# Side-chain substitutions in a minibinder against Elusimicrobiota ADP-ribose pyrophosphatase

The site on ADP-ribose pyrophosphatase from an Elusimicrobiota bacterium poses a problem of mixed chemistry. Basic, acidic and nonpolar side chains lie close together across strands, loops and a helix, and a binder covering them must make up for the water it displaces from charged groups. The starting design was a helical minibinder of 94 residues.

Target sequence, possibly one domain of the protein: MSLTPGLAAGNWPERFSVRAYGLLLRDGKALMARSRFKGKTFVNFPGGGVEVGEAPVEALKREFREETGVEASVGPLIYASHGLHVSGQVPLQLVSLFWEVTVAGEPRLEGNGDDVVHNFWCALADAPRLEMFSADLEFLEWRLRHG

Starting binder sequence: SLKLFKLLEPQKRLVIVLVLMDELFAKYNLLVDDSVYDEVLDKFEKTGKVDPEELFKRIRERLKSDEDKKKLDKVKEEMYKEIEEKAEEELKKQ

Modelled complex:
């Protein structure tokens, strides 16, 4: 019956959210974002939620530009979440998709004046030490084993 | 000290400190409370200032273990070195 601790407590999510994220690598470092939501900060890859009527690649490009100031060229899909992930902040079950991306120019490190506090470059080997959301950590750990 | 850093626009100084916080806390495996980021941002919104010395004093007051305090000392030492390097890079864009 209980598949995860939060679900066992009767806090079953009522909706799905599909998330589209980009892995931008330069000189062995990935671009990461520190965001703030409901009084908590966390680290994730740039990207965000897919809206109804929007393709996942469209969502990735839109969110990436808003968060970094540059347009992403979207490459292959690398990974889709294997595990069950539930937001700790809202009752959402998450399906996260990760693409390779490239950009021309330099991503902005300043935040977007909204949910993103700042962006930064982090070596993939160091990134598991950051306070990452569970789906992003799952992808990162997979990437480190297979990359 | 911090000569080049002090020449930067306030927003650039803020971003450099925040970026280095994340990079170096990860490097040295030092976890700090999320409220540290809120305090830095709030102080900046009210005063336009970010002061690394005051930041490290505030973080140290929150740490409970001697091991974490030693990690913080290493982070501080490296941050002061890295701040000037990043400031030099930023000033070259002008």
């Amino acid at each position: 019956m209980s598949l995860t601790p939060g679900l066992a407590a009767g806090n079953w999510p009522e909706r799905f959210s599909v998330r589209a994220y980009g892995l931008l690598l330069r000189d062995g470092k990935a671009l990461m974002a520190r965001s703030r939501f409901k009084g908590k900060t966390f680290v994730n890859f740039p990207g965000g939620g897919v809206e109804v009527g929007e393709a996942p690649v469209e969502a990735l490009k839109r969110e990436f530009r808003e968060e970094t100031g540059v347009e992403a060229s979207v490459g292959p899909l690398i990974y889709a979440s294997h595990g069950l992930h539930v937001s700790g902040q809202v009752p959402l079950q998450l399906v996260s998709l990760f693409w390779e991306v490239t950009v021309a120019g330099e991503p902005r490190l300043e935040g977007n004046g909204d949910d993103v506090v700042h962006n930064f470059w982090c070596a993939l080997a160091d990134a598991p030490r950051l306070e990452m959301f569970s789906a992003d950590l799952e992808f990162l750990e997979w990437r480190l084993r297979h990359g | 000290s911090l000569k080049l850093f002090k020449l930067l626009e306030p927003q650039k100084r803020l971003v450099i400190v925040l970026v280095l916080m994340d990079e170096l806390f990860a490097k040295y495996n030092l976890l700090v409370d999320d409220s540290v980021y809120d305090e830095v941002l709030d102080k900046f919104e009210k005063t336009g200032k970010v002061d690394p010395e005051e930041l490290f004093k505030r973080i140290r007051e929150r740490l409970k273990s001697d091991e974490d305090k030693k990690k913080l000392d290493k982070v501080k030492e490296e941050m002061y070195k890295e701040i000037e390097e990043k400031a030099e890079e930023e000033l070259k864009k002008q």

All structures and outcomes were computed by comparing modelled interfaces, and none was measured. Each variant was made from the best design so far, called the working design, and was judged against it.

## Y37G

The Y37G substitution, in the binder's third helix, left predicted affinity essentially unchanged. The tyrosine had rested against target R34, whereas glycine made no lasting contact with the target. Losing a whole aromatic side chain at no clear cost suggested that this contact contributed little. Y37 was retained.

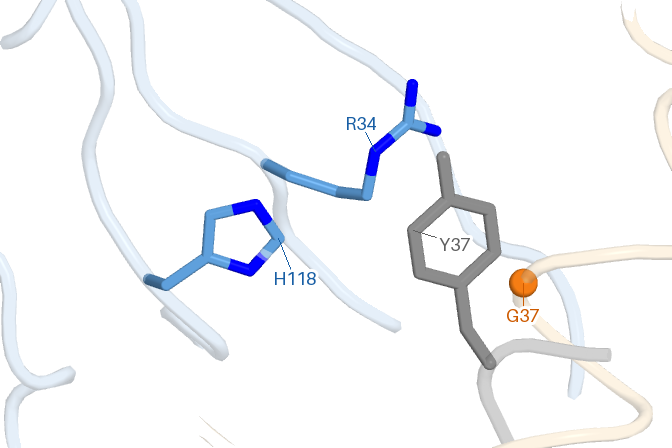
Y37G near target R34 and H118, with the old side chain in gray, the new one in orange and target residues in blue. Each close-up shows one of several predicted models, with close polar atoms joined by dashes; a bond that most other predictions lack is treated as absent in the text.

## D22T

Predicted affinity decreased with D22T, in the second helix. Binder D22 had formed a salt bridge with target R34 and a hydrogen bond with H118, while lying against R34 and F120. The threonine variant could not be placed reliably on the target. Threonine can form hydrogen bonds but has no charge to pair with arginine, which probably contributed to the loss. The working design kept D22.

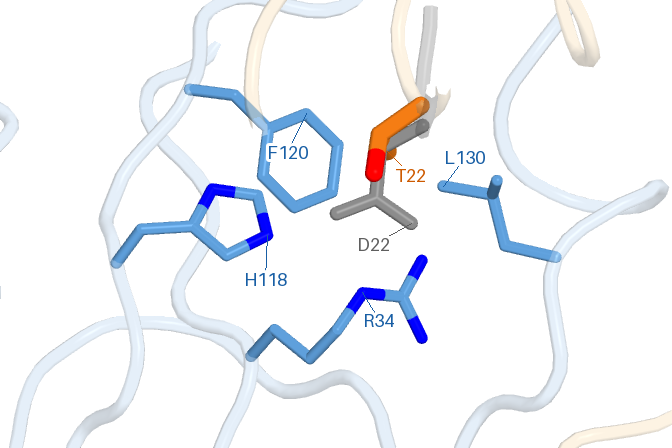
D22T with target R34, H118, F120 and L130.

## V19F

V19F, also in the second helix, was expected to hurt binding. Valine had fitted against target H118 and F120, but with phenylalanine the binding mode became uncertain. Although an aromatic ring might seem a good match for these neighbors, it may have been too large for the space between the helix and the target strand. Valine stayed.

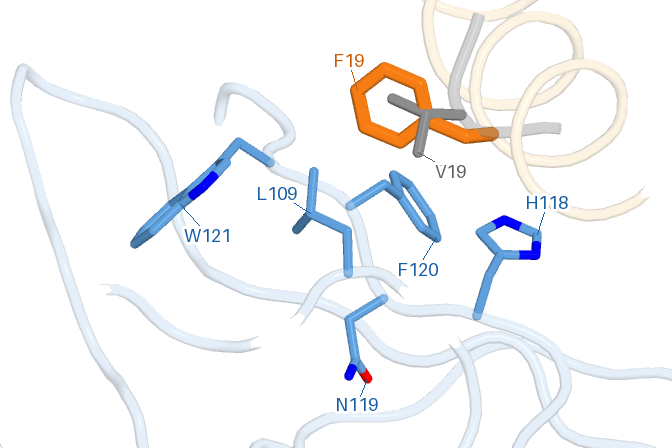
V19F with target L109, H118, N119, F120 and W121.

## A26W

Replacing binder A26 with tryptophan decreased predicted affinity. This alanine, at the end of the second helix, had touched target L130 and made a backbone hydrogen bond to R129. No dependable arrangement emerged for the variant. A backbone hydrogen bond requires close approach, which the bulky indole plausibly obstructed, and the substitution was dropped.

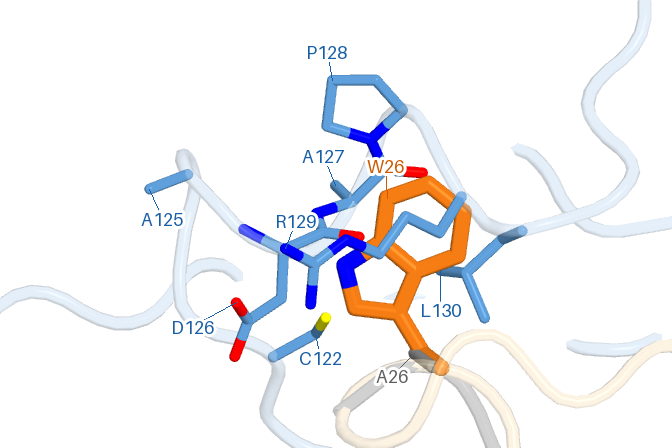
A26W, laid onto the earlier design's pose, with target C122, A125, D126, A127, P128, R129 and L130.

## D34S

With D34S, in the third helix, predicted affinity increased. The aspartate had contacted target T41 and hydrogen-bonded to it, including to its backbone, but had also sat near the like charge of target E131. Serine gave up the T41 contacts, and a backbone hydrogen bond joined it to E131. Relief of the repulsion apparently outweighed the lost bonds. D34S entered the working design.

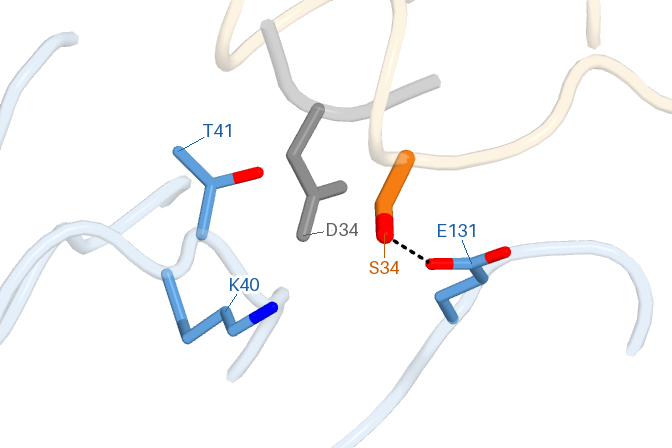
D34S with target K40, T41 and E131.

## D22A

D22A caused a large decrease in predicted affinity. A methyl group could replace neither the aspartate's salt bridge to target R34 nor its hydrogen bond to H118, and the modelled complex had no reliable orientation. Together with the threonine result, this pointed to the carboxylate as an anchor of the interface. D22 was kept.

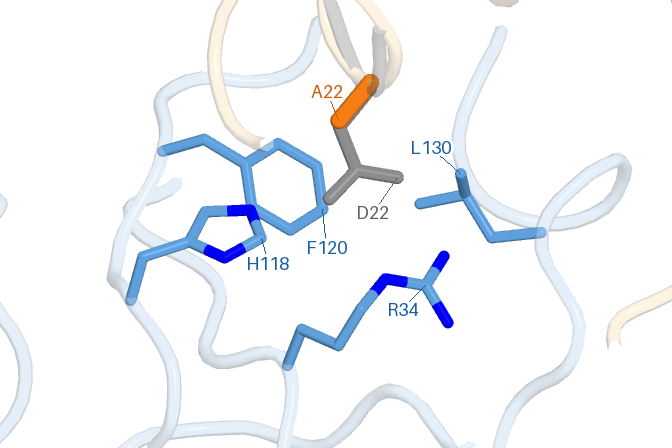
D22A, laid onto the earlier design's pose, with target R34, H118, F120 and L130.

## A26P

The A26P substitution was expected to help binding. In the working design, alanine's steady contact had been its backbone hydrogen bond to target R129. Proline preserved that bond and also nestled against target D126 and L130. Proline often disrupts helices, but near this helix end its compact ring seemed to fill space without the crowding suspected for tryptophan. It was carried forward.

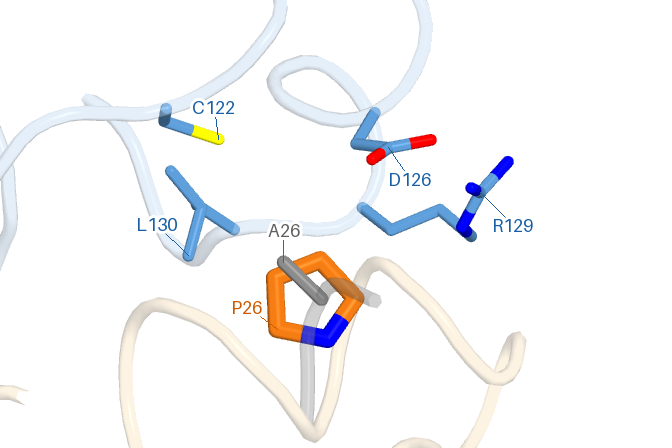
A26P with target C122, D126, R129 and L130.

## L31F

L31F, in the loop between the second and third helices, made no appreciable difference to predicted affinity. Leucine had leaned on target R129, while phenylalanine lay against target E131. Elsewhere, binder E90 was no longer close to the like charge of target E110. The exchange of contacts appeared to be an even one, and leucine remained.

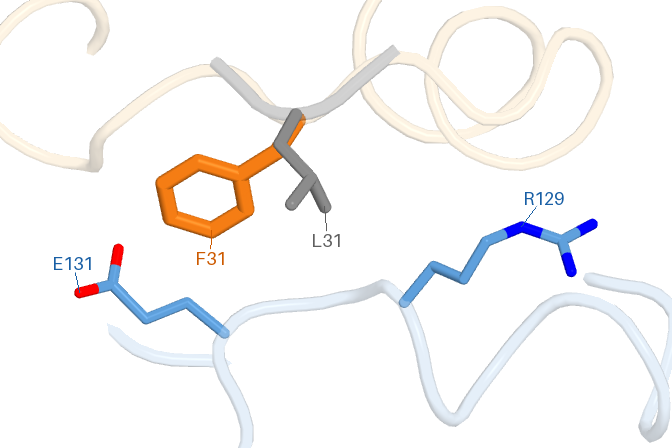
L31F with target R129 and E131.

## P26N, N29Q and S34L

Combining P26N, N29Q and S34L decreased predicted affinity sharply. Binder P26 had met target D126 and L130 and made a backbone hydrogen bond to R129, loop residue N29 had lain against R129, and S34 had hydrogen-bonded to E131. The variant had no trustworthy placement. Loss of the proline ring or of the serine hydroxyl could have mattered, but no single substitution could be blamed. None was adopted.

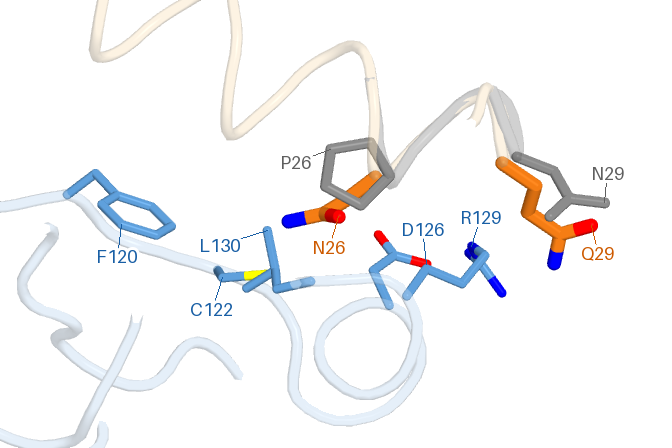
P26N and N29Q, laid onto the earlier design's pose, with target F120, C122, D126, R129 and L130.

## D33P

Predicted affinity increased when binder D33, in the loop just before the third helix, became proline. The aspartate had placed a negative charge near target E131, whereas proline only grazed that residue. Binder S34 gained hydrogen bonds to target R34 and the T41 backbone, and binder D38 came against target K40, although the salt bridge from binder K12 to target E110 was lost. As with D34S, removing repulsion was a likely cause, and proline may also have stiffened the loop. D33P joined the working design.

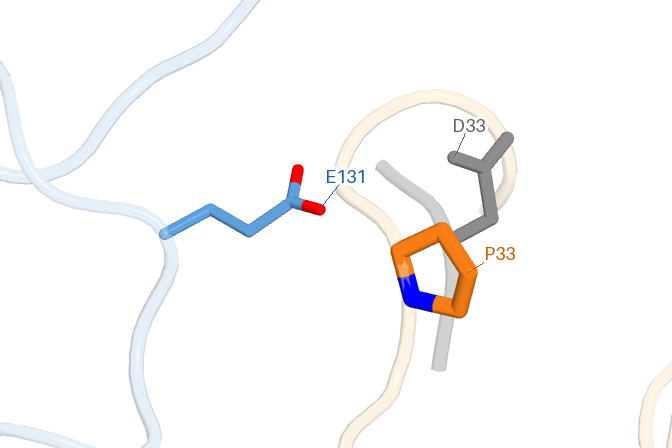
D33P with target E131.

## D38E

Lengthening binder D38 to glutamate, in the third helix, was expected neither to help nor to hurt. Aspartate had touched target K40 and hydrogen-bonded to T41 and its backbone. Glutamate kept the bond to the backbone, contacted G39 and formed a salt bridge with target R36. The K12 salt bridge returned, but binder S34 lost its bonds to target R34 and T41. These gains and losses seemed to cancel, and D38 stayed.

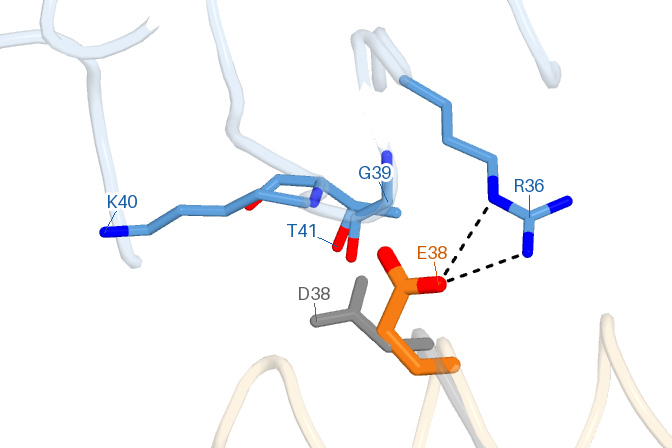
D38E with target R36, G39, K40 and T41.

## D22A with S34, P26 and P33 present

In this background, D22A again decreased predicted affinity by a large margin. Aspartate had still paired with target R34, hydrogen-bonded to H118 and touched F120, and without it the binder's position was poorly defined. The intervening improvements evidently could not stand in for this residue, so it was retained.

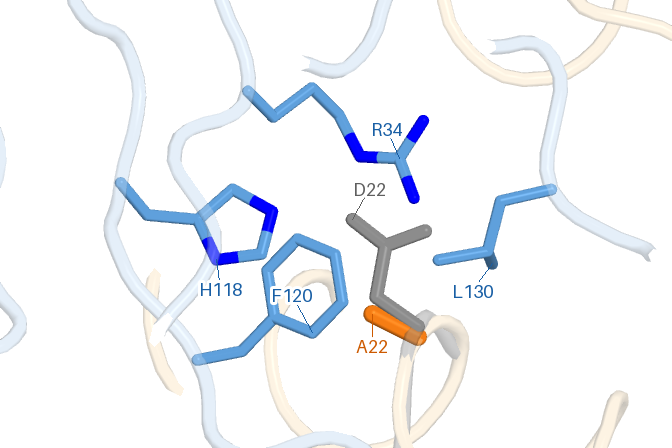
D22A with target R34, H118, F120 and L130.

## L31F with P33 present

Made in the design containing P33, L31F increased predicted affinity. Leucine now merely brushed target R129 and E131, while phenylalanine made fuller contact with E131, and the salt bridge between binder K12 and target E110 reappeared. The only sequence difference from the earlier, neutral attempt was D33P. That proline may have repositioned the loop so that leucine had less to lose and the larger ring more to add. F31 was carried forward.

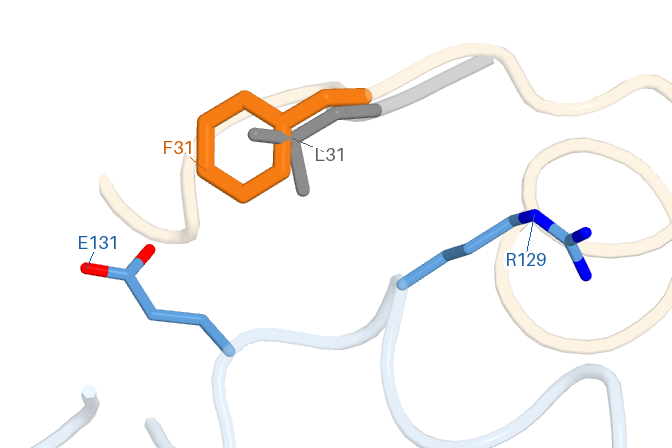
L31F with target R129 and E131.

## R13Q, N29G and L55I

Together, R13Q, N29G and L55I were expected to help binding. Binder positions 13 and 55, in the second and fourth helices, had no persistent target contact before or after. N29 had lain against target R129 and hydrogen-bonded to it, whereas glycine bonded to R129 through the backbone. Binder E23 also gained contact with target F120 and a hydrogen bond to the W121 backbone. Glycine may have let the loop settle more favorably, but the gain could not be assigned to any one substitution. All three were kept.

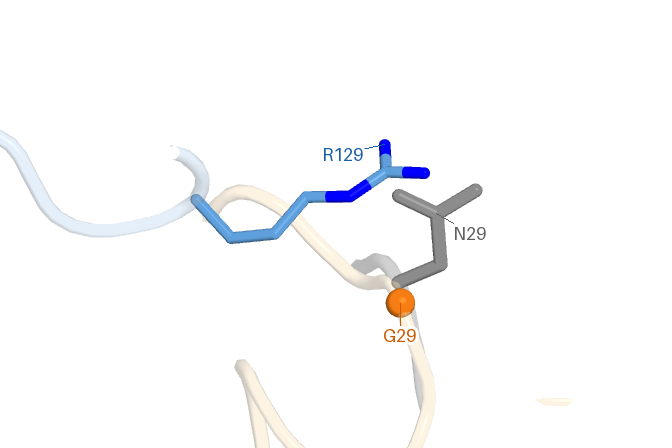
N29G with target R129.

## P33D

Restoring aspartate with P33D decreased predicted affinity. Proline's faint contact with target E131 gave way to a close approach of like charges. Binder P26 regained a backbone hydrogen bond to R129, but G29 lost its own, and E23 lost its contacts with target F120 and W121. The reversal supported the earlier reading of D33P, though it could not separate charge from loop rigidity. Proline was retained.

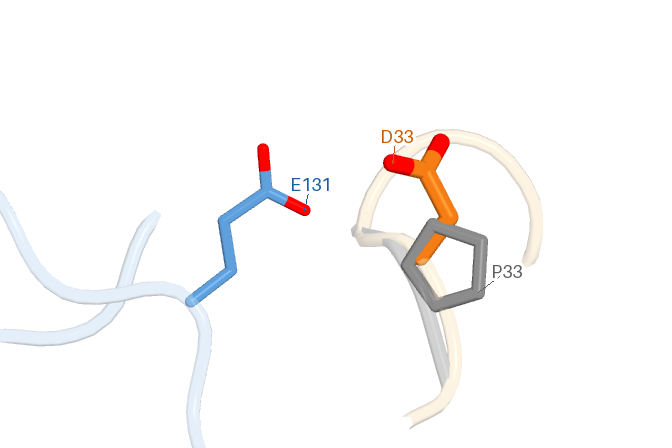
P33D with target E131.

## The resulting design

The best design overall carried R13Q, A26P, N29G, L31F, D33P, D34S and L55I. Its predicted affinity was far higher than that of the starting design, and its interface was modelled with confidence.

Final binder sequence: SLKLFKLLEPQKQLVIVLVLMDELFPKYGLFVPSSVYDEVLDKFEKTGKVDPEEIFKRIRERLKSDEDKKKLDKVKEEMYKEIEEKAEEELKKQ

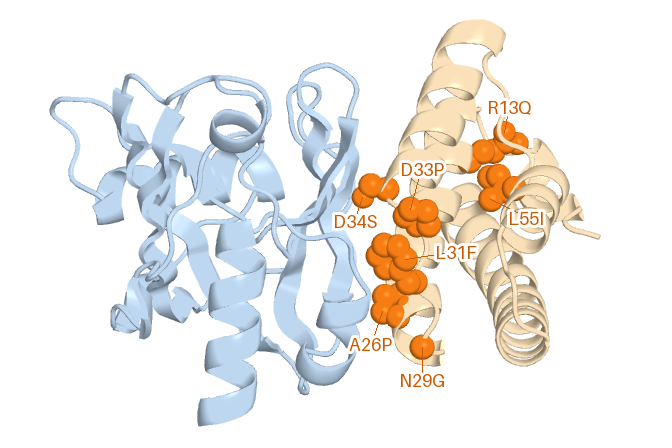
The whole final complex, with the target in pale blue, the binder in pale orange and side chains that differ from the start as orange spheres.

## What the predictions favored at this site

The predictions favored an aspartate at binder position 22, pairing with target R34 and hydrogen-bonding to H118, over either neutral replacement tried. Nearby they favored compact nonpolar side chains: valine at 19 against target L109 and H118, and proline at 26 against C122, D126 and L130. Large aromatic residues at these positions were expected to hurt.

Beside target E131, the predictions favored uncharged residues, namely proline at binder position 33, serine at 34 and, once that proline was present, phenylalanine at 31. Glycine at 29 suited target R129 in the model, but was supported only as part of a combination.

The third helix offered acidic groups to the target's basic strand region, with binder D38 at target K40 and T41, and binder D42 and E45 at R36. Position 38 accepted either acid, Y37 appeared dispensable, and D42 and E45 were untested. Overall, the predictions favored keeping the carboxylate at 22, avoiding bulk at 19 and 26, and keeping negative charge away from target E131.